Engineer: The target is a HEAT repeat domain-containing protein from Streptomyces: MTALDLVRIEAGLHDWAAIECGCSWGPNRYSAEHIPLELIRLLEGDPEELGTGWVENHARIQSNLMDPAVATASLALAALAGRPPVGVRQDLLYILGVLSAGEQEDIAGACLDVARQGVWLYYEELAAFETVGASAEAYELLAGMDEQAERLAAYHRVYRDRLPHDLR

The starting minibinder is: DEEEERIRKLESAIPNLFEVVGEMKRRRRRKGRLSKAEILELRYKARKILGRLKYEEDKAIIRNLKQQRLRED

Computed backbone of the complex, before any changes:
Amino acid sequence: MTALDLVRIEAGLHDWAAIECGCSWGPNRYSAEHIPLELIRLLEGDPEELGTGWVENHARIQSNLMDPAVATASLALAALAGRPPVGVRQDLLYILGVLSAGEQEDIAGACLDVARQGVWLYYEELAAFETVGASAEAYELLAGMDEQAERLAAYHRVYRDRLPHDLR
Amino acid sequence: DEEEERIRKLESAIPNLFEVVGEMKRRRRRKGRLSKAEILELRYKARKILGRLKYEEDKAIIRNLKQQRLRED
């Protein structure tokens, strides 16, 4: 699977061992190394859906972004670029969105900058419209990028009837 | 059989959707307003439930068409 290959390469570009995971508690300090390992394990299963458990309580806790957040966004983008199944893409697009919208504005901004590197993947989701869910998540992500406003409006005019009511 | 299984999946999906809507209302009452991340989370959860429901519906339709074709041959 191309997504797995890209994720393995991207995982090697970050020093996960030097990043404290959000799942650390009391005297128990855990590195973020389990984040890429869990994503790899999930993708090796050739899944139809990814879920968010590899991110929740690790890179984010509710609306709070933890130290691994930016590296995790890079990992999610690498997976998305590998064109995994649409259910996996929906989950990855959501993850990029919530990492870009968290309470820690500097971390959220850095995650959004990562997400900006993939804008054509998101426009492709809108145009291909494989499912309402994946297209909606792609739209949400683009809507958070001020510099995309004019282009997104053009895509919205063409594809608005395909989107959920709340995004029309 | 497959029809019975489809009915069971629909029956489980409806309460799950109500749970997502209910959580949205509870958070809104507590805070007066949902954060952007909370809105994204709740929309994502609802879309997953609706998407799974649509997937099961499409699967059943495809099987029925295949069964009708075999019977007519």
């Amino acid at each position: 699977m191309t997504a797995l290959d890209l994720v393995r390469i991207e995982a090697g570009l970050h020093d996960w061992a030097a990043i404290e995971c959000g799942c650390s508690w009391g005297p128990n300090r855990y590195s973020a190394e389990h984040i890429p390992l869990e994503l790899i394990r999930l993708l090796e299963g050739d899944p139809e859906e990814l879920g968010t458990g590899w991110v929740e309580n690790h890179a984010r806790i509710q609306s709070n972004l933890m130290d691994p957040a930016v590296a995790t966004a890079s990992l999610a983008l690498a997976a998305l670029a590998g064109r995994p199944p649409v259910g996996v893409r929906q989950d990855l697009l959501y993850i990029l969105g919530v990492l870009s919208a968290g309470e820690q504005e500097d971390i959220a901004g850095a995650c959004l900058d990562v997400a900006r590197q993939g804008v054509w993947l998101y426009y492709e989701e809108l145009a291909a419209f494989e499912t309402v869910g994946a297209s909606a998540e792609a739209y949400e992500l683009l809507a958070g990028m001020d510099e995309q406003a004019e282009r997104l409006a053009a895509y919205h005019r063409v594809y608005r009837d395909r989107l959920p009511h709340d995004l029309r | 059989d497959e029809e019975e299984e489809r009915i069971r999946k629909l029956e489980s999906a409806i309460p799950n959707l109500f749970e997502v809507v209910g959580e949205m209302k509870r958070r809104r009452r507590r805070k007066g307003r949902l954060s952007k991340a909370e809105i994204l989370e709740l929309r994502y959860k609802a879309r997953k439930i609706l998407g799974r429901l649509k997937y099961e519906e499409d699967k059943a339709i495809i099987r029925n068409l295949k069964q009708q074709r075999l019977r007519e041959d």

All structures and binding outcomes here are computed predictions, with no measurements behind them.

Does Y44K in the binder favour or disfavour binding?

Analyst: It strongly disfavours predicted binding. Y44, on the binder's second helix, rests against target T52, D91, Y94 and E137 and hydrogen-bonds to D91. With lysine there is no reliable docking position, which suggests that a flexible charged chain cannot replace the broad ring and its hydroxyl.

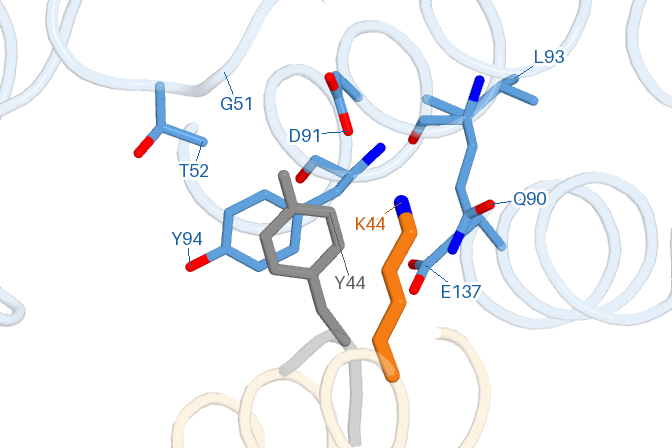
Y44K overlaid on the parent's pose, with the old side chain gray, the new one orange, and target residues including T52, D91, Y94 and E137 blue. Only one of the repeated predictions is pictured each time, with dashes for its possible hydrogen bonds; only those that persist from model to model count as bonds in the text.

Engineer: Does the E41W variant hold on to the target more tightly?

Analyst: Seemingly not; its modelled grip loosens greatly. Binder E41, also on helix 2, lies against target Y94. Tryptophan could in principle stack there, but the variant has no convincing placement, perhaps because the ring is too bulky.

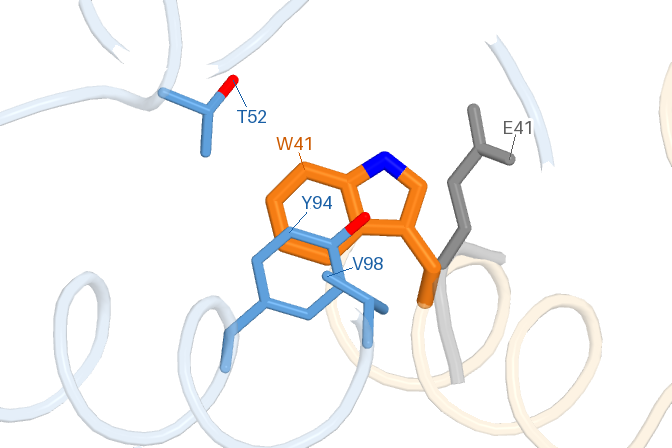
E41W overlaid on the parent's pose, near target T52, Y94 and V98.

Engineer: Does the variant with L40R and K48A bind less well than the parent?

Analyst: Yes, far less well in the prediction. On helix 2, L40 packs against target V98 and E140, while K48 forms salt bridges with target E49 and D91. Docking becomes uncertain. Putting a charge beside valine or removing the salt bridges could each be responsible.

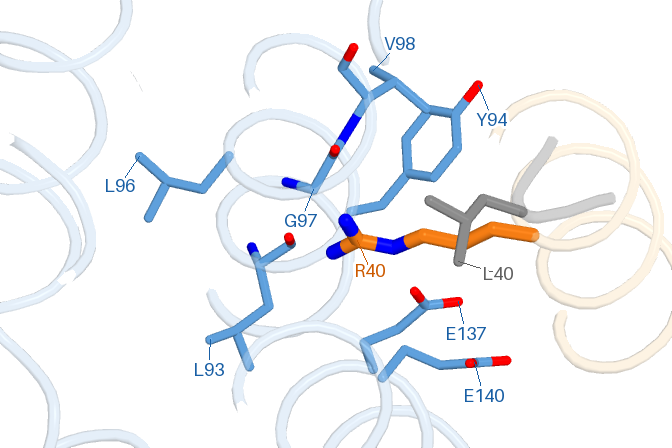
L40R overlaid on the parent's pose, near target Y94, V98 and E140.

Engineer: What does E38D do for binding?

Analyst: It strongly favours predicted binding, and this variant becomes the parent. The helix 2 residue only grazes target S63, before and after. The gains appear elsewhere on the binder: R27 packs against target Q62, R30 hydrogen-bonds to Q62, and K31 hydrogen-bonds to target S63. The shorter acid may let helix 1 settle against this target loop.

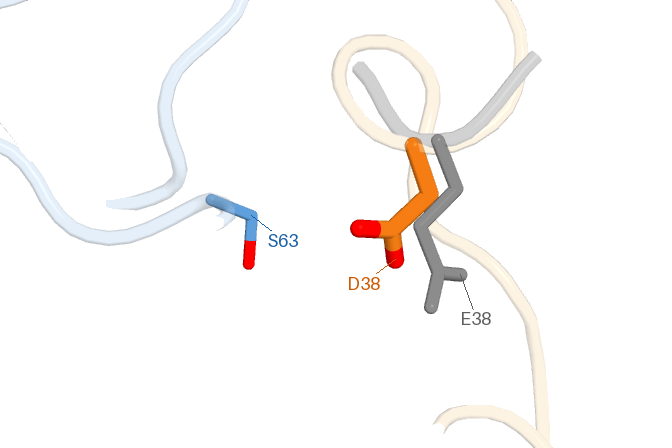
E38D beside target S63.

Engineer: Does combining E41F and R47N tighten the hold?

Analyst: Seemingly not; the predicted hold is much weaker. In the new parent, E41 forms a salt bridge with target R60 as well as touching Y94. Binder R47, on the same helix, packs against target A136 and E140 and pairs with E137, E140 and D166. Both mutations remove a matched charge, so either could explain why no dependable complex emerges.

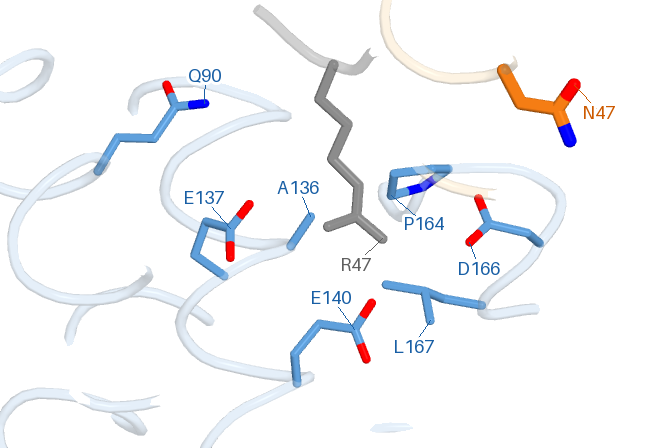
R47N overlaid on the parent's pose, near target A136, E137, E140 and D166.

Engineer: Does E41W with R71K bind less well than the parent?

Analyst: Yes, it is expected to bind far less well. W41 still touches target Y94 but loses the salt bridge to R60. Binder K31 and A37 lose their respective contacts with target E103 and A101, although binder S35 gains a hydrogen bond to target S63. Position 71, on helix 3, makes no lasting contact either way. Given its earlier result alone, E41W is the likelier cause.

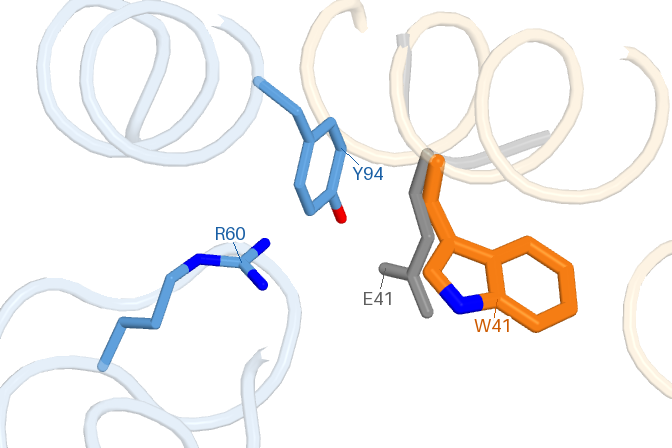
E41W beside target R60 and Y94.

Engineer: Does D1G favour or disfavour binding?

Analyst: It does neither in the prediction, so the parent stays. The binder's first residue sits in a loop and has no stable contact as aspartate or glycine. The salt bridge from binder K31 to target E103 disappears, apparently at little cost.

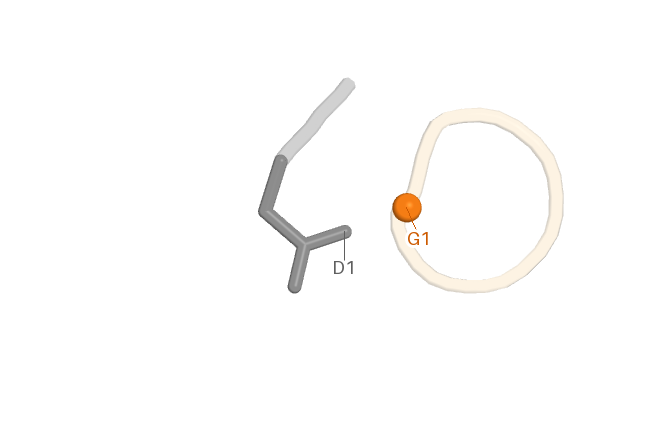
D1G, with no target residue close enough to draw.

Engineer: Does the Y44Q variant grip more tightly?

Analyst: Seemingly not; its computed grip is far looser. Glutamine can form hydrogen bonds, but it lacks the flat ring that meets target T52, D91, Y94 and E137. The binder can no longer be placed with confidence, suggesting that polarity alone is insufficient here.

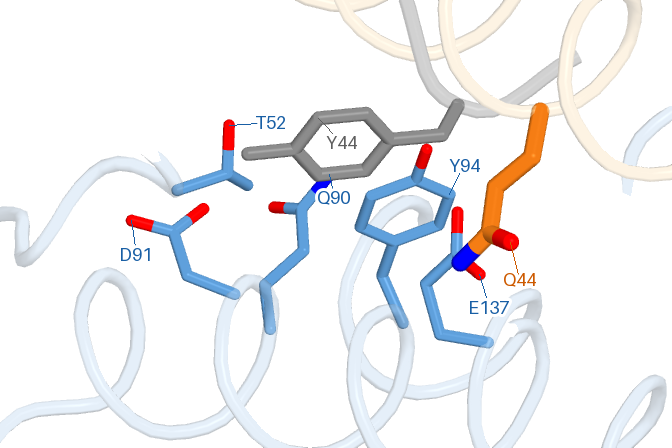
Y44Q overlaid on the parent's pose, near target T52, D91, Y94 and E137.

Engineer: Does the R47K variant bind less well than the parent?

Analyst: Yes, predicted binding falls sharply. Lysine keeps the positive charge, yet the variant finds no clear docking position. Arginine's broad guanidinium group probably spans target E137, E140 and D166 in a way that lysine's compact amino group cannot.

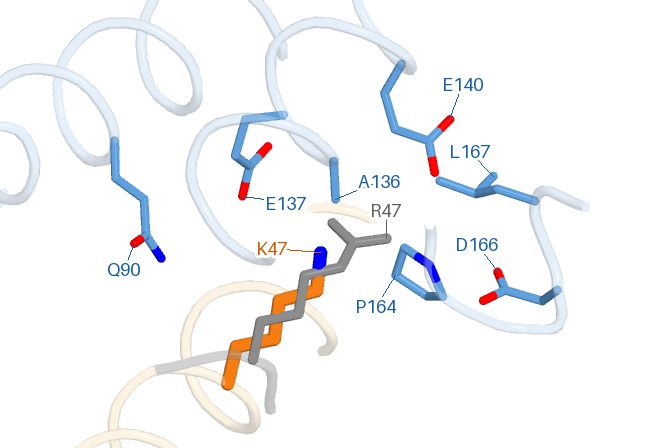
R47K among target A136, E137, E140 and D166.

Engineer: How do K31R and Y44H together affect binding?

Analyst: They strongly disfavour it in the model. On helix 1, R31 keeps the hydrogen bond to target S63, adds another to Q62 and loses the salt bridge to E103. Binder H44 still touches target Y94 and E137, but gives up T52 and D91 and hydrogen-bonds to E137 instead. The smaller ring may cover too little of the site, though this pair alone cannot assign the cause.

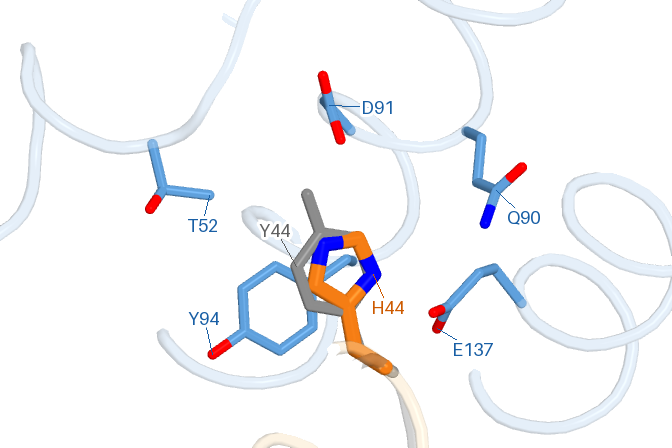
Y44H among target T52, D91, Y94 and E137.

Engineer: Does S35R with R43L hold on more tightly?

Analyst: Seemingly not; the expected hold weakens greatly. Binder S35, in a loop, only brushes target S63 and E103, whereas R43 on helix 2 forms salt bridges with target E140 and D166. The variant's placement is unresolved. Leucine's inability to pair with those acids is a plausible reason, but the larger residue at 35 may contribute.

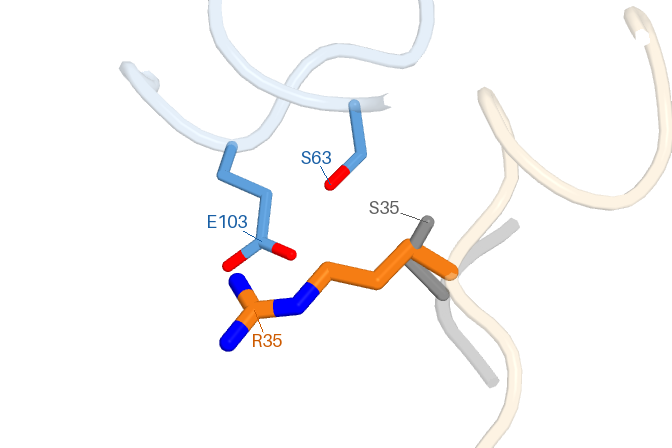
S35R overlaid on the parent's pose, near target S63 and E103.

Engineer: Is the E41R variant a weaker binder than the parent?

Analyst: Yes, it is predicted to be much weaker. The parent's glutamate pairs with target R60 and lies against Y94. Arginine reverses that charge and probably repels R60, and no trustworthy bound arrangement remains.

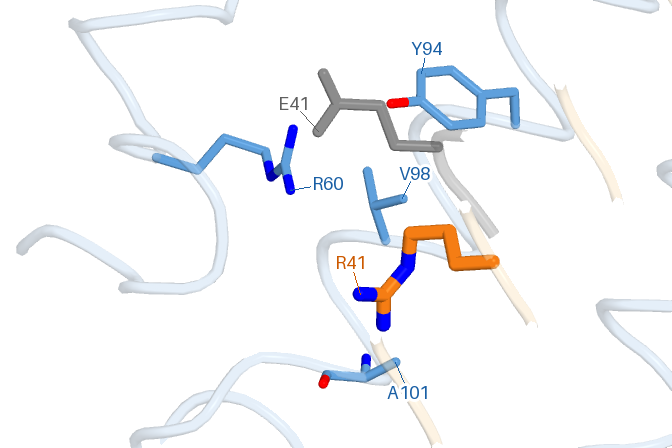
E41R overlaid on the parent's pose, near target R60 and Y94.

Engineer: Does E41F with R47Y favour or disfavour binding?

Analyst: It heavily disfavours computed binding. Aromatic rings replace the binder's charged partners for target R60 and for the acidic patch of E137, E140 and D166, leaving the docking in doubt. Extra ring surface seemingly cannot make up for those salt bridges, although the mutations' separate effects are unknown.

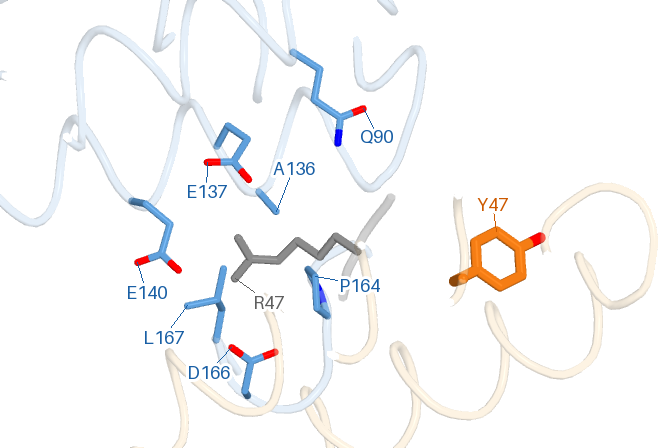
R47Y overlaid on the parent's pose, near target E137, E140 and D166.

Engineer: Does Y44L give a tighter grip?

Analyst: Seemingly not; the modelled grip slackens greatly. Leucine is hydrophobic, but has neither tyrosine's flat face for target Y94 nor its hydroxyl for D91. The variant has no reliable fit, so hydrophobicity alone also looks insufficient.

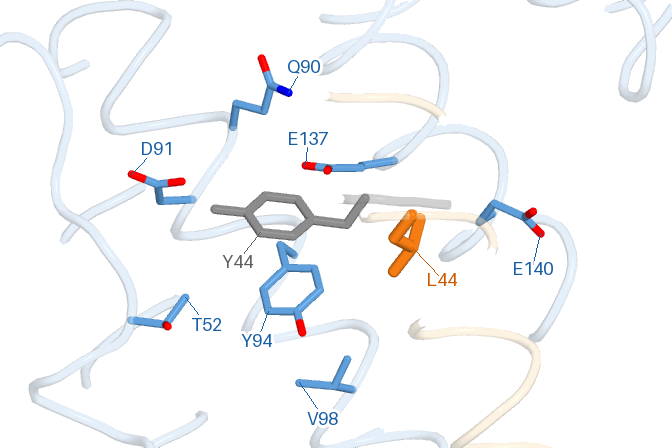
Y44L among target T52, D91, Y94 and E137.

Engineer: Does the variant with only K31R bind less well than the parent?

Analyst: No, about as well in the prediction, and the parent stays. Binder R31 trades lysine's contacts with target S63 and E103 for a hydrogen bond to Q62, while binder R30 loses its own bond to Q62. This tolerance points to Y44H as the main problem in the earlier pair.

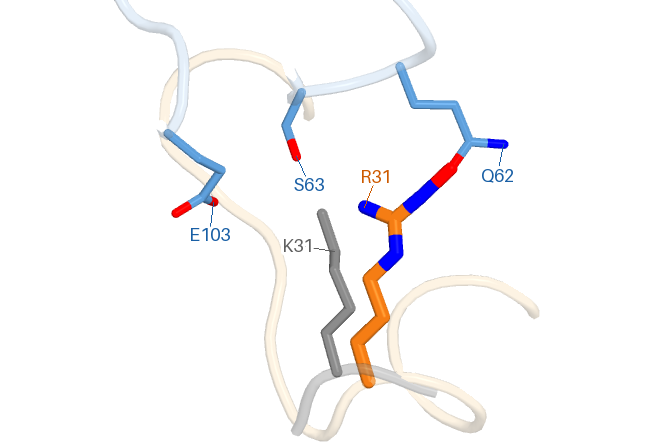
K31R near target Q62, S63 and E103.

Engineer: Do D1G and R52K together favour or disfavour binding?

Analyst: They strongly favour predicted binding, and both are kept. Binder R52, on helix 2, forms a salt bridge with target E49, whereas K52 has no persistent contact. Position 1 still has no steady partner, and binder K31 again loses target E103. These contacts do not explain the gain. Since D1G alone changes little, R52K seems to matter, either by itself or together with D1G.

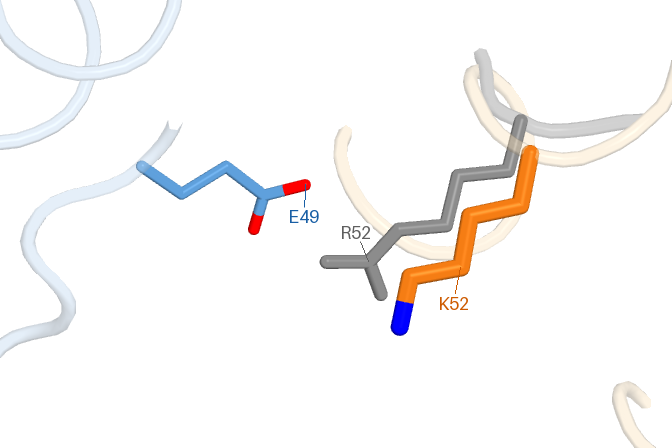
R52K near target E49.

Engineer: Which design comes out best overall?

Analyst: The one carrying D1G, E38D and R52K, which has a confidently modelled interface and far better predicted binding than the start: GEEEERIRKLESAIPNLFEVVGEMKRRRRRKGRLSKADILELRYKARKILGKLKYEEDKAIIRNLKQQRLRED

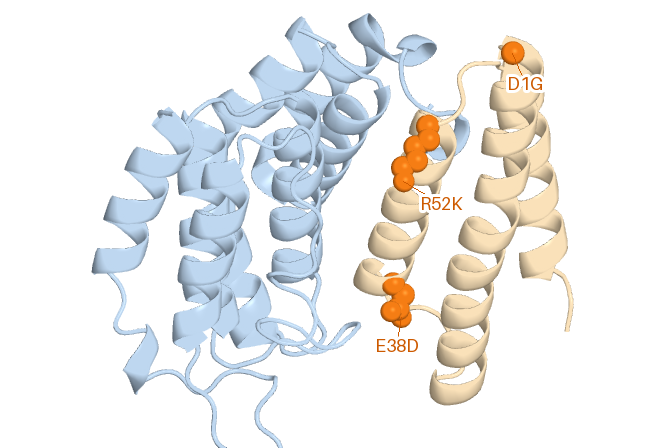
The whole final complex, with the target pale blue, the binder pale orange and the side chains that differ from the start as orange spheres.

Engineer: What does this target want from a binder?

Analyst: The predictions favour an interface built on helix 2. They prefer tyrosine at binder position 44, packing against target Y94 and hydrogen-bonding to D91; arginine at 47, facing target E137, E140 and D166; and glutamate at 41, beside target R60 and Y94. The binder's hydrophobic L40 and positive R43 and K48 also look worth keeping, though the evidence comes only from paired mutations.

Around that core, they favour aspartate at binder position 38, which comes with helix 1 contacts to target Q62 and S63, and lysine at 52 alongside glycine at 1. Binder position 31 accepts lysine or arginine. They argue against replacing Y44 with lysine, glutamine, leucine or probably histidine, against a bulky ring or positive charge at 41, and against exchanging R47 even for lysine.